The surface this antibody covers is a mixed one: oily side chains from strands and a helix, with basic residues between them and a polar loop along one side. It belongs to the target, a PAS domain-containing protein from Deferribacterales. PAS domains are a widespread family of sensory and signalling modules. The binder is an antibody Fv, with a heavy chain (HC) and a light chain (LC). Nothing here has been tested at the bench; structures and outcomes alike are a model's predictions.

Target sequence: MIGIGFDKLDELTDGVFYVDNKRRILFWNRGAEEITGYLKSECVGKMCFDDLLRHADHCGKELCRTDCPMQKTLKDGKPRELDAFLLNKRGERLPCTVSIKPLYDSTGAIRGATENFSLR

Starting design: VH: EVKLVESGGGLVKPGGSLKLSCAASGFTILYYAMSWVRQTADKRLEWVASIIGDGFQAYSGSVKGRFTISRDIARNILYLQMSSLRSEDTAMYYCARGLDFFPTIDYWGQGTLVTVSA VL: DVVVTQTPLSLPVSLGDQASISCRSSQSLQALNGNNFLEWYLQKPGQSPKLLIYKASDRYSGVPDRFSGSGSGTDFTLKISRVEAEDLGVYYCFQDYDYPLTFGGGTKLEIK

Folding the sequences together gives this model.
């Protein structure tokens, strides 16, 4: 992930964001803006679990509060893919495919994670 | 070779303004956390501000609202705009590069001295 | 805010002694994967600070193995097994786990 220019991530139609070890959003691409309606200026600096996307499974269970895939990846470094429902700025639940990967620094430490999401 | 060269320090009266620059070479500042750290005469270090990633900015409580960190990616320059300066802002100001996107500092510049005195 | 407190503030030693410096954090610096985001820096006279230890225990490139870091959560220690003249200066701990980022007050390692 390190070494990919931010301008290239803004060419994607997928939503892409990444967080630090406390799940604070440090990057929010144009795809994420278009899919969710949240601008990067509204997201950068906020925690990804603070009433933004509110990922839910097919039963409506909010994953970020009790069984957060992002938190699991931060802990064990394992990539995760899942189907989820993301809440957009208008309050609509969007069916998405979500891919989560660890973000390593140059020393090999996990310092964050990245999420890609796309509308199904 | 990684190099960080600060400039723009000097003597300024309380309430005044000053803009510091840090010319970076040997790496592209876009991909690194970039910070300002200051050292007062008693040798205490204080983190001042960082700019990371998509423009996330964080400030120490002592400077928030008075200082603005920014960068010119095309010229590879980090800035610190200081306003409403106080005597306690007197310090050596270091430009600092994070190890990666994260603010673990691995390179420090030589510093530029800011003196705030009536 | 996370407060990190170094002790002692001054540490007089003889060359060849072991030295030990403590850093205590008001909050845990341990991430979910177990890594601790606490660094140690040395500032030699007339120089900028230099990174010695990151992630509480990992030596930065070129740092001699007489330097070792340990600790977890809120309690961290830097040890120098046999102090040499080039080790003299001021040591700082630094947490980069949560904003605002904070330094300890420094420990001056000096000859008795």
């Amino acid at each position: 992930m390190i070494g990919i220019g931010f301008d290239k991530l803004d060419e994607l139609t997928d939503g892409v964001f990444y967080v630090d070890n406390k799940r604070r959003i440090l990057f929010w691409n144009r795809g994420a803006e278009e899919i969710t309606g949240y601008l990067k200026s509204e997201c950068v600096g906020k925690m990804c679990f603070d009433d933004l996307l509110r990922h839910a499974d097919h039963c409506g269970k909010e994953l970020c509060r009790t069984d957060c895939p992002m938190q699991k990846t931060l802990k064990d470094g394992k990539p995760r893919e899942l189907d989820a429902f993301l809440l957009n700025k208008r309050g609509e639940r969007l069916p998405c495919t979500v891919s989560i990967k660890p973000l390593y620094d140059s020393t090999g430490a996990i310092r964050g994670a990245t999420e890609n999401f796309s509308l199904r | 070779e990684v190099k960080l060269v600060e400039s723009g320090g000097g003597l300024v009266k309380p309430g005044g303004s000053l803009k510091l620059s840090c010319a970076a070479s040997g790496f592209t500042i876009l991909y690194y956390a970039m910070s300002w750290v200051r050292q007062t005469a008693d040798k205490r270090l204080e983190w001042v501000a960082s700019i990371i990633g998509d423009g996330f900015q964080a400030y120490s409580g002592s400077v928030k609202g008075r200082f603005t960190i920014s960068r010119d990616i095309a010229r590879n320059i980090l800035y610190l705009q200081m306003s409403s300066l106080r005597s306690e802002d007197t310090a050596m100001y270091y430009c600092a590069r994070g190890l990666d996107f994260f603010p673990t500092i691995d390179y420090w510049g030589q510093g530029t001295l800011v003196t705030v005195s009536a | 805010d996370v407060v990190v407190t170094q002790t002692p503030l001054s540490l007089p030693v003889s060359l060849g002694d072991q030295a030990s410096i403590s850093c205590r954090s008001s909050q845990s610096l341990q991430a979910l994967n177990g890594n601790n985001f606490l660094e140690w820096y040395l500032q030699k006279p007339g120089q900028s600070p230099k990174l010695l230890i990151y992630k509480a225990s990992d030596r930065y490139s070129g740092v001699p193995d007489r330097f070792s870091g340990s600790g977890s959560g809120t309690d961290f220690t830097l040890k120098i097994s046999r102090v040499e003249a080039e080790d003299l200066g001021v040591y700082y701990c630094f947490q980069d786990y949560d904003y605002p980022l904070t330094f300890g007050g420094g420990t001056k390692l000096e000859i008795k």

Residues are numbered straight along each chain as shown, not by an antibody scheme. In the starting model, the HC reaches the oily part of the target, with HC Phe56 against target Leu26 and HC Phe101 against target Ile2 and Tyr18. HC Asp100 hydrogen-bonds to target Ser106. The LC covers the helix residues Gln71, Leu74 and Lys75 with LC Leu32, and meets the basic residues with LC Asp96, which pairs with target Arg111, and LC Asp98, which pairs with target Lys22 and Arg24. This design is the first current lead.

**LC F37Y**

Q: LC Phe37 sits in CDR-L1 and rests its ring on target Arg111. The candidate is F37Y, which keeps the ring and adds a hydroxyl. What is the verdict: tighter, looser or the same binding?

A: Looser, by prediction, so the starting design stays the current lead. The model finds no reliable placement for Tyr37 against the target. The ring itself is retained, so the added polarity may be what suits this spot poorly.

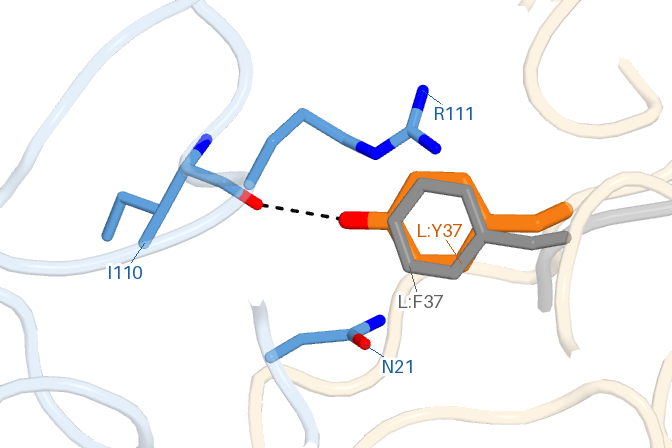
Close-up of LC F37Y, with the old side chain in gray, the new one in orange and target residues Asn21, Ile110 and Arg111 in blue. The close-ups each come from a single predicted structure, whose polar contacts are dashed; the text follows the consensus of the predictions, so the two can differ.

**LC Y99D**

Q: LC Tyr99, in CDR-L3, makes only slight contact with target Arg24. Assume Y99D is introduced, putting an acid near that arginine. Is binding to the target predicted to drop?

A: Yes, it is predicted to drop, and the current lead is unchanged. Opposite charges might have been expected to help, yet the variant has no dependable modelled pose. The slight contact of the old tyrosine doesn't explain the loss either; at most, one can suspect that the missing aromatic bulk matters.

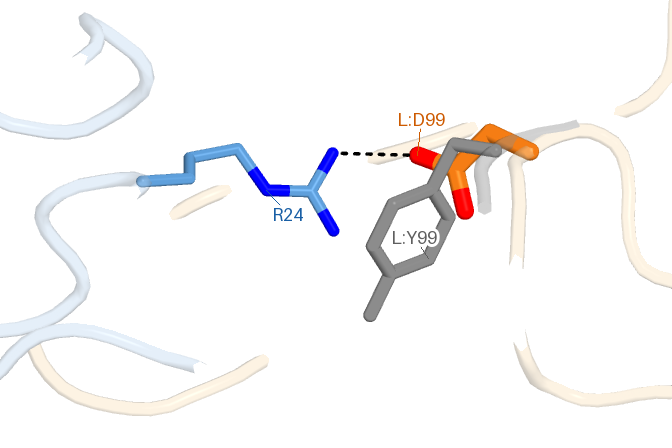
Close-up of LC Y99D beside target residue Arg24.

**HC G53P**

Q: HC Gly53 lies in CDR-H2, lightly touching target Phe6, Tyr18 and Leu26. You are deciding whether to order the G53P variant. Is it predicted to bind better or worse than the current lead?

A: Better; predicted binding improves, and G53P is carried forward as the new current lead. Pro53 now lies firmly against target Phe6, probably because it offers nonpolar surface that glycine lacks. The neighbourhood shifts too. HC Asp54 gives up its hydrogen bonds to target Leu26 and Trp28 and its contact with Lys40, while HC Tyr31 gains target Ile4, LC Ala31 gains Asn21 and LC Asn33 gains Ile110.

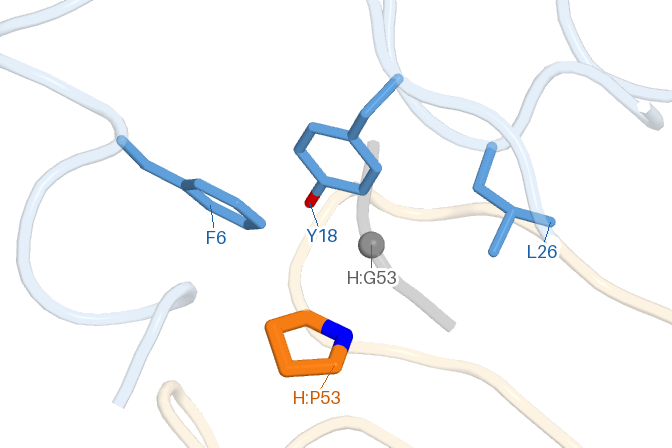
Close-up of HC G53P with target residues Phe6, Tyr18 and Leu26.

**HC L99I**

Q: HC Leu99, in CDR-H3, grazes target Ser106 and Thr107. The replacement is L99I, one aliphatic side chain for another of equal size. Tighter, looser or the same?

A: About the same, by prediction, so the G53P design remains the current lead. Ile99 still only grazes Ser106 and Thr107, and now Asp105 as well. Little changes in size or polarity at a position with little contact, which probably accounts for the level result.

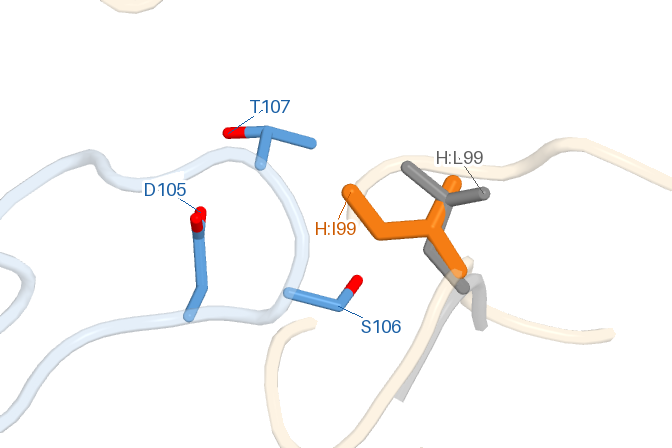
Close-up of HC L99I with target residues Asp105, Ser106 and Thr107.

**LC Y97K**

Q: LC Tyr97, in CDR-L3, lays its ring against target Lys22. Suppose Y97K is made. Should we expect predicted binding to fall?

A: Yes, and by a large margin; the current lead stands. No trustworthy pose emerges for Lys97. The likely reason is charge: the replacement sets a positive side chain beside a target lysine and gives up the aromatic ring that covered it.

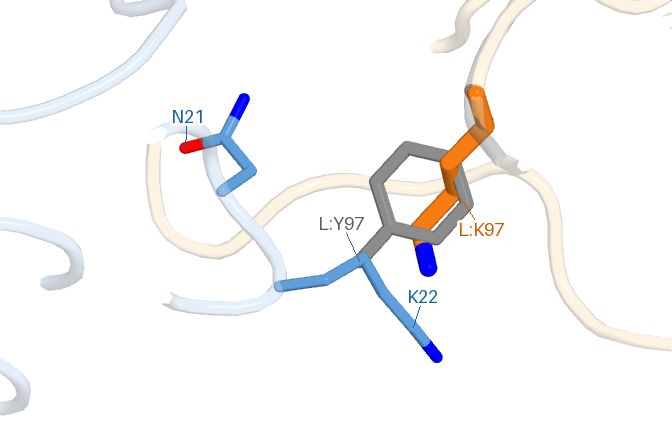
Close-up of LC Y97K, the variant laid onto the earlier design's pose, with target residues Asn21 and Lys22.

**HC F102P**

Q: HC Phe102, in CDR-H3, packs against target Ile2, Asp105 and Arg111 in the current lead. Would the F102P variant be worth ordering, or is it predicted to bind worse?

A: Much worse; predicted binding drops sharply and the current lead is kept. The model can't settle the variant on the target. Proline is far smaller than phenylalanine and has no aromatic ring, so it probably can't cover the same three residues.

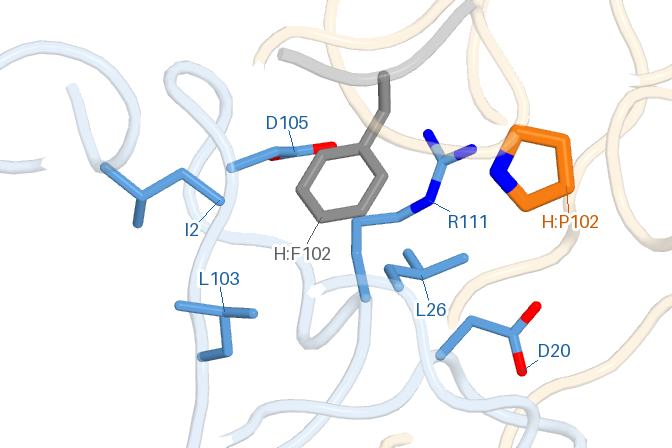
Close-up of HC F102P, the variant laid onto the earlier design's pose, with target residues Ile2, Asp20, Leu26, Leu103, Asp105 and Arg111.

**HC T104I**

Q: HC Thr104, also in CDR-H3, hydrogen-bonds to target Arg111. The candidate is T104I, which removes the hydroxyl and adds nonpolar bulk. Give a verdict: tighter, looser or the same?

A: The same, or close to it, in the prediction, and the current lead doesn't change. Ile104 packs against Arg111 instead of hydrogen-bonding to it, and LC Lys55 picks up packing on target Thr107. The new packing may roughly repay the lost hydrogen bond.

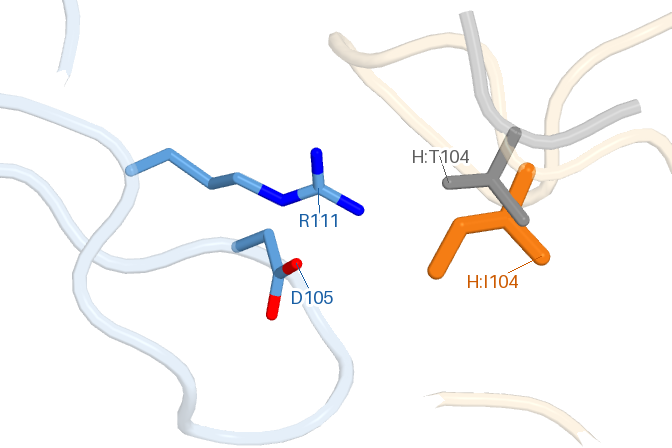
Close-up of HC T104I with target residues Asp105 and Arg111.

**LC K55E**

Q: LC Lys55, in CDR-L2, hydrogen-bonds to target Thr107, to both its backbone and its side chain, and packs on Ala109. Assume K55E is introduced, reversing the charge. Is binding predicted to drop?

A: Yes, it is predicted to drop a long way, so the current lead holds its place. The modelled complex no longer has a confident arrangement. Glutamate is shorter and carries the opposite charge, so it probably can't stand in for lysine's contacts with this loop.

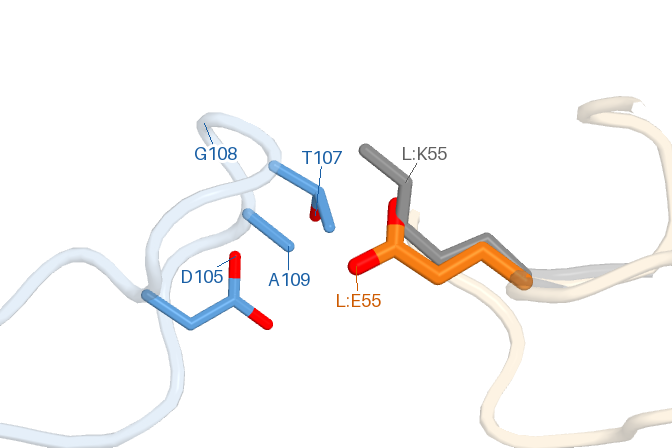
Close-up of LC K55E, the variant laid onto the earlier design's pose, with target residues Asp105, Thr107, Gly108 and Ala109.

**LC L32Y**

Q: LC Leu32, in CDR-L1, nestles against the target helix at Gln71, Leu74 and Lys75. If L32Y were on the order form, would you expect better or worse predicted binding than the current lead?

A: Far worse, on the model's reckoning, and the replacement isn't carried forward. Tyr32 has no pose the model trusts. Tyrosine is larger and more polar than leucine, and either difference could be the problem here.

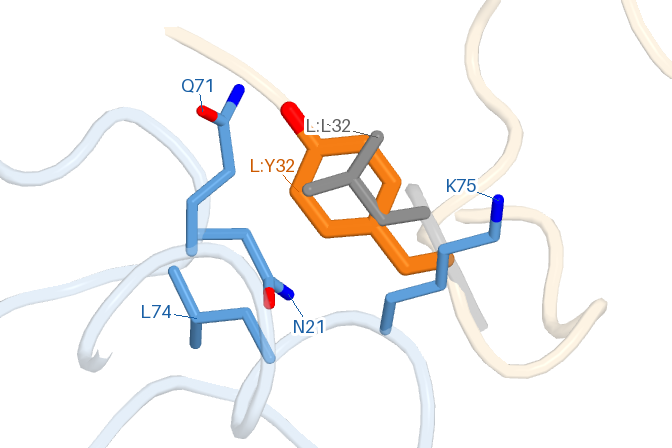
Close-up of LC L32Y, the variant laid onto the earlier design's pose, with target residues Asn21, Gln71, Leu74 and Lys75.

**LC N35V**

Q: LC Asn35, further along CDR-L1, packs on target Ala109. The candidate N35V trades a polar amide for a small nonpolar side chain. Tighter, looser or the same?

A: Looser, by prediction; the current lead remains. Val35 only skims Ala109, and LC Ala31 loses its packing on target Asn21. The weaker result fits that thinner contact, though why a nonpolar side chain should sit less closely on an alanine isn't clear from the model.

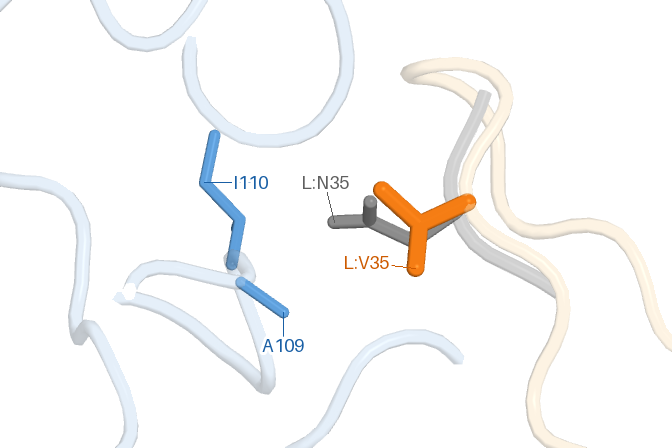
Close-up of LC N35V with target residues Ala109 and Ile110.

**LC Y97R**

Q: Back to LC Tyr97, whose ring covers target Lys22. This time the replacement is Y97R. Is predicted binding going to fall?

A: Yes, heavily, and the current lead is untouched. As with Y97K, the model offers no convincing pose. Arginine is also positive, so the shared explanation still fits: a like charge facing Lys22, and no aromatic ring to cover it.

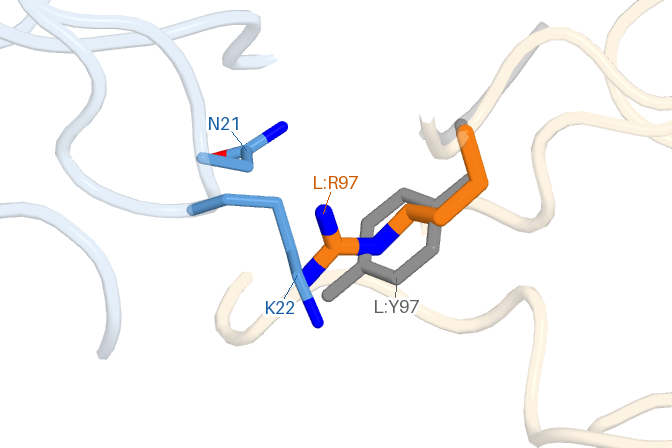
Close-up of LC Y97R, the variant laid onto the earlier design's pose, with target residues Asn21 and Lys22.

**HC I52P**

Q: HC Ile52, in CDR-H2, packs on target Leu26, right beside the proline already carried at position 53. Does the I52P variant look better or worse than the current lead?

A: Much worse; binding is predicted to drop steeply, and the current lead stays. The variant has no well-defined modelled pose. Proline is smaller than isoleucine, so poorer cover of Leu26 is a reasonable suspicion. Proline's predicted benefit at position 53 doesn't extend to its neighbour.

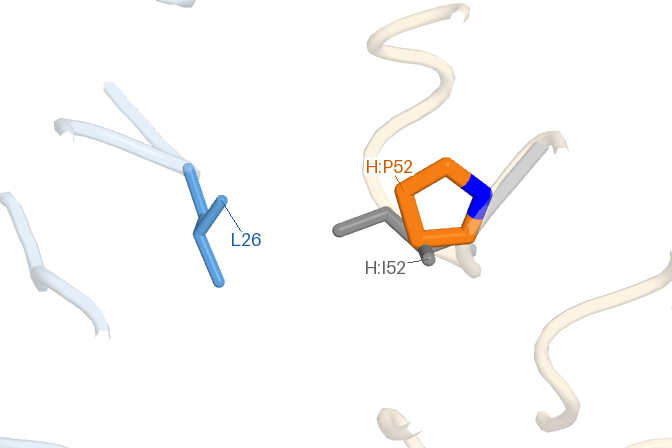
Close-up of HC I52P, the variant laid onto the earlier design's pose, with target residue Leu26.

**HC D54M**

Q: HC Asp54, in CDR-H2, is a charged residue that, in the current lead, packs against target Phe6 and Phe27. The candidate is D54M. What is the verdict: tighter, looser or the same?

A: Tighter, and by a large predicted margin. D54M joins G53P in the new current lead. Met54 keeps Phe6 and Phe27 and adds Tyr18 and Leu26. A long, uncharged, nonpolar side chain probably suits this oily cluster better than a carboxylate does.

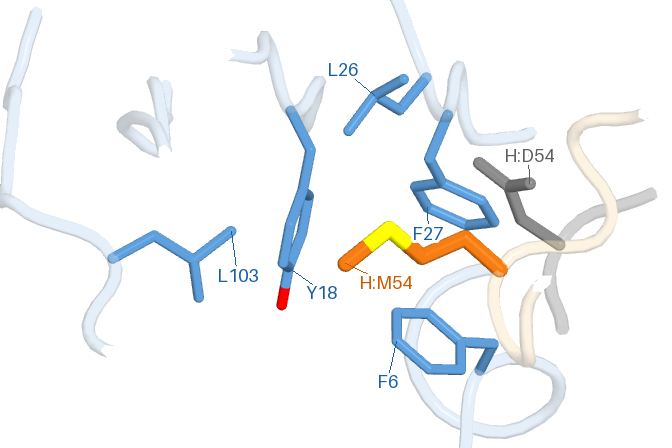
Close-up of HC D54M with target residues Phe6, Tyr18, Leu26, Phe27 and Leu103.

**LC L32P**

Q: LC Leu32 returns, still packed on target Gln71, Leu74 and Lys75. Assume L32P is introduced into the new current lead. Is binding predicted to drop?

A: No, it is predicted to stay about level, so the current lead is kept as it is. Pro32 holds Leu74 and Lys75 and exchanges Gln71 for Asn21. Elsewhere, LC Asp98 gains a salt bridge with target Lys22 while LC Asn35 loses its packing on Ala109. Proline, like leucine, is nonpolar and compact, which may be why it is tolerated where tyrosine was not.

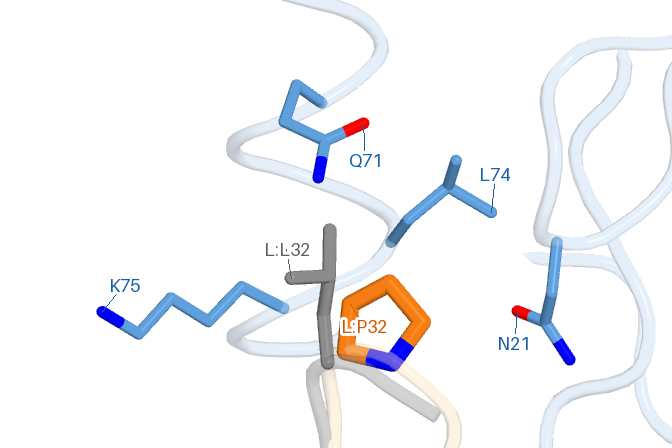
Close-up of LC L32P with target residues Asn21, Gln71, Leu74 and Lys75.

**Where the design ends up**

Q: Which design is the overall best, and what does this target want from a binder?

A: The best is the starting design with HC G53P and HC D54M, predicted to bind far better than the start.

Final design: VH: EVKLVESGGGLVKPGGSLKLSCAASGFTILYYAMSWVRQTADKRLEWVASIIPMGFQAYSGSVKGRFTISRDIARNILYLQMSSLRSEDTAMYYCARGLDFFPTIDYWGQGTLVTVSA VL: DVVVTQTPLSLPVSLGDQASISCRSSQSLQALNGNNFLEWYLQKPGQSPKLLIYKASDRYSGVPDRFSGSGSGTDFTLKISRVEAEDLGVYYCFQDYDYPLTFGGGTKLEIK

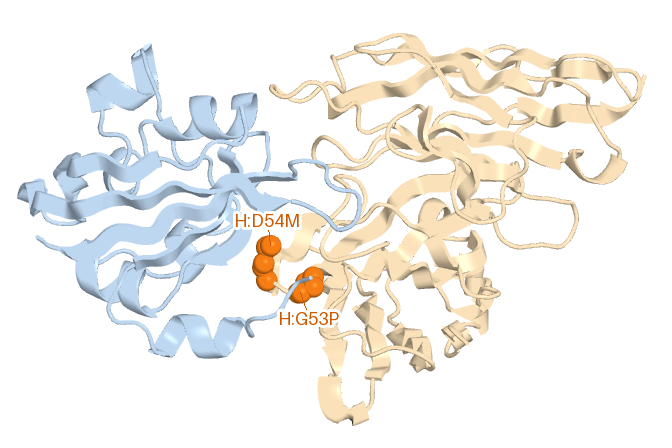
The whole final complex, target in pale blue and binder in pale orange, with the side chains that differ from the start, HC Pro53 and HC Met54, as orange spheres.

The predictions favor nonpolar side chains from CDR-H2 over the target's oily cluster of Phe6, Tyr18, Leu26 and Phe27. Methionine does well at HC 54, tried only with Pro53 already present. Proline helps at HC 53, but not at HC 52, where isoleucine is preferred.

In CDR-H3, keep the large aromatic at HC 102. HC 99 and HC 104 look more forgiving, at least toward isoleucine. HC Asp100 hydrogen-bonds to target Ser106 in the final model, but no replacement tested it.

On the LC, position 97 wants its aromatic ring over target Lys22, and a positive charge there is to be avoided. Position 55 favors lysine over glutamate beside Thr107. Position 32 accepts compact nonpolar residues against the helix, but not tyrosine. Phenylalanine at 37, asparagine at 35 and tyrosine at 99 each outperform the one alternative tried, though the reasons are less certain. LC Asp96 and Asp98 form salt bridges with target Arg111 and Arg24 in the final model; neither was varied, so keeping them is a sensible inference, not a tested lesson. And as Y99D shows, adding an acid near a target arginine isn't predicted to help everywhere.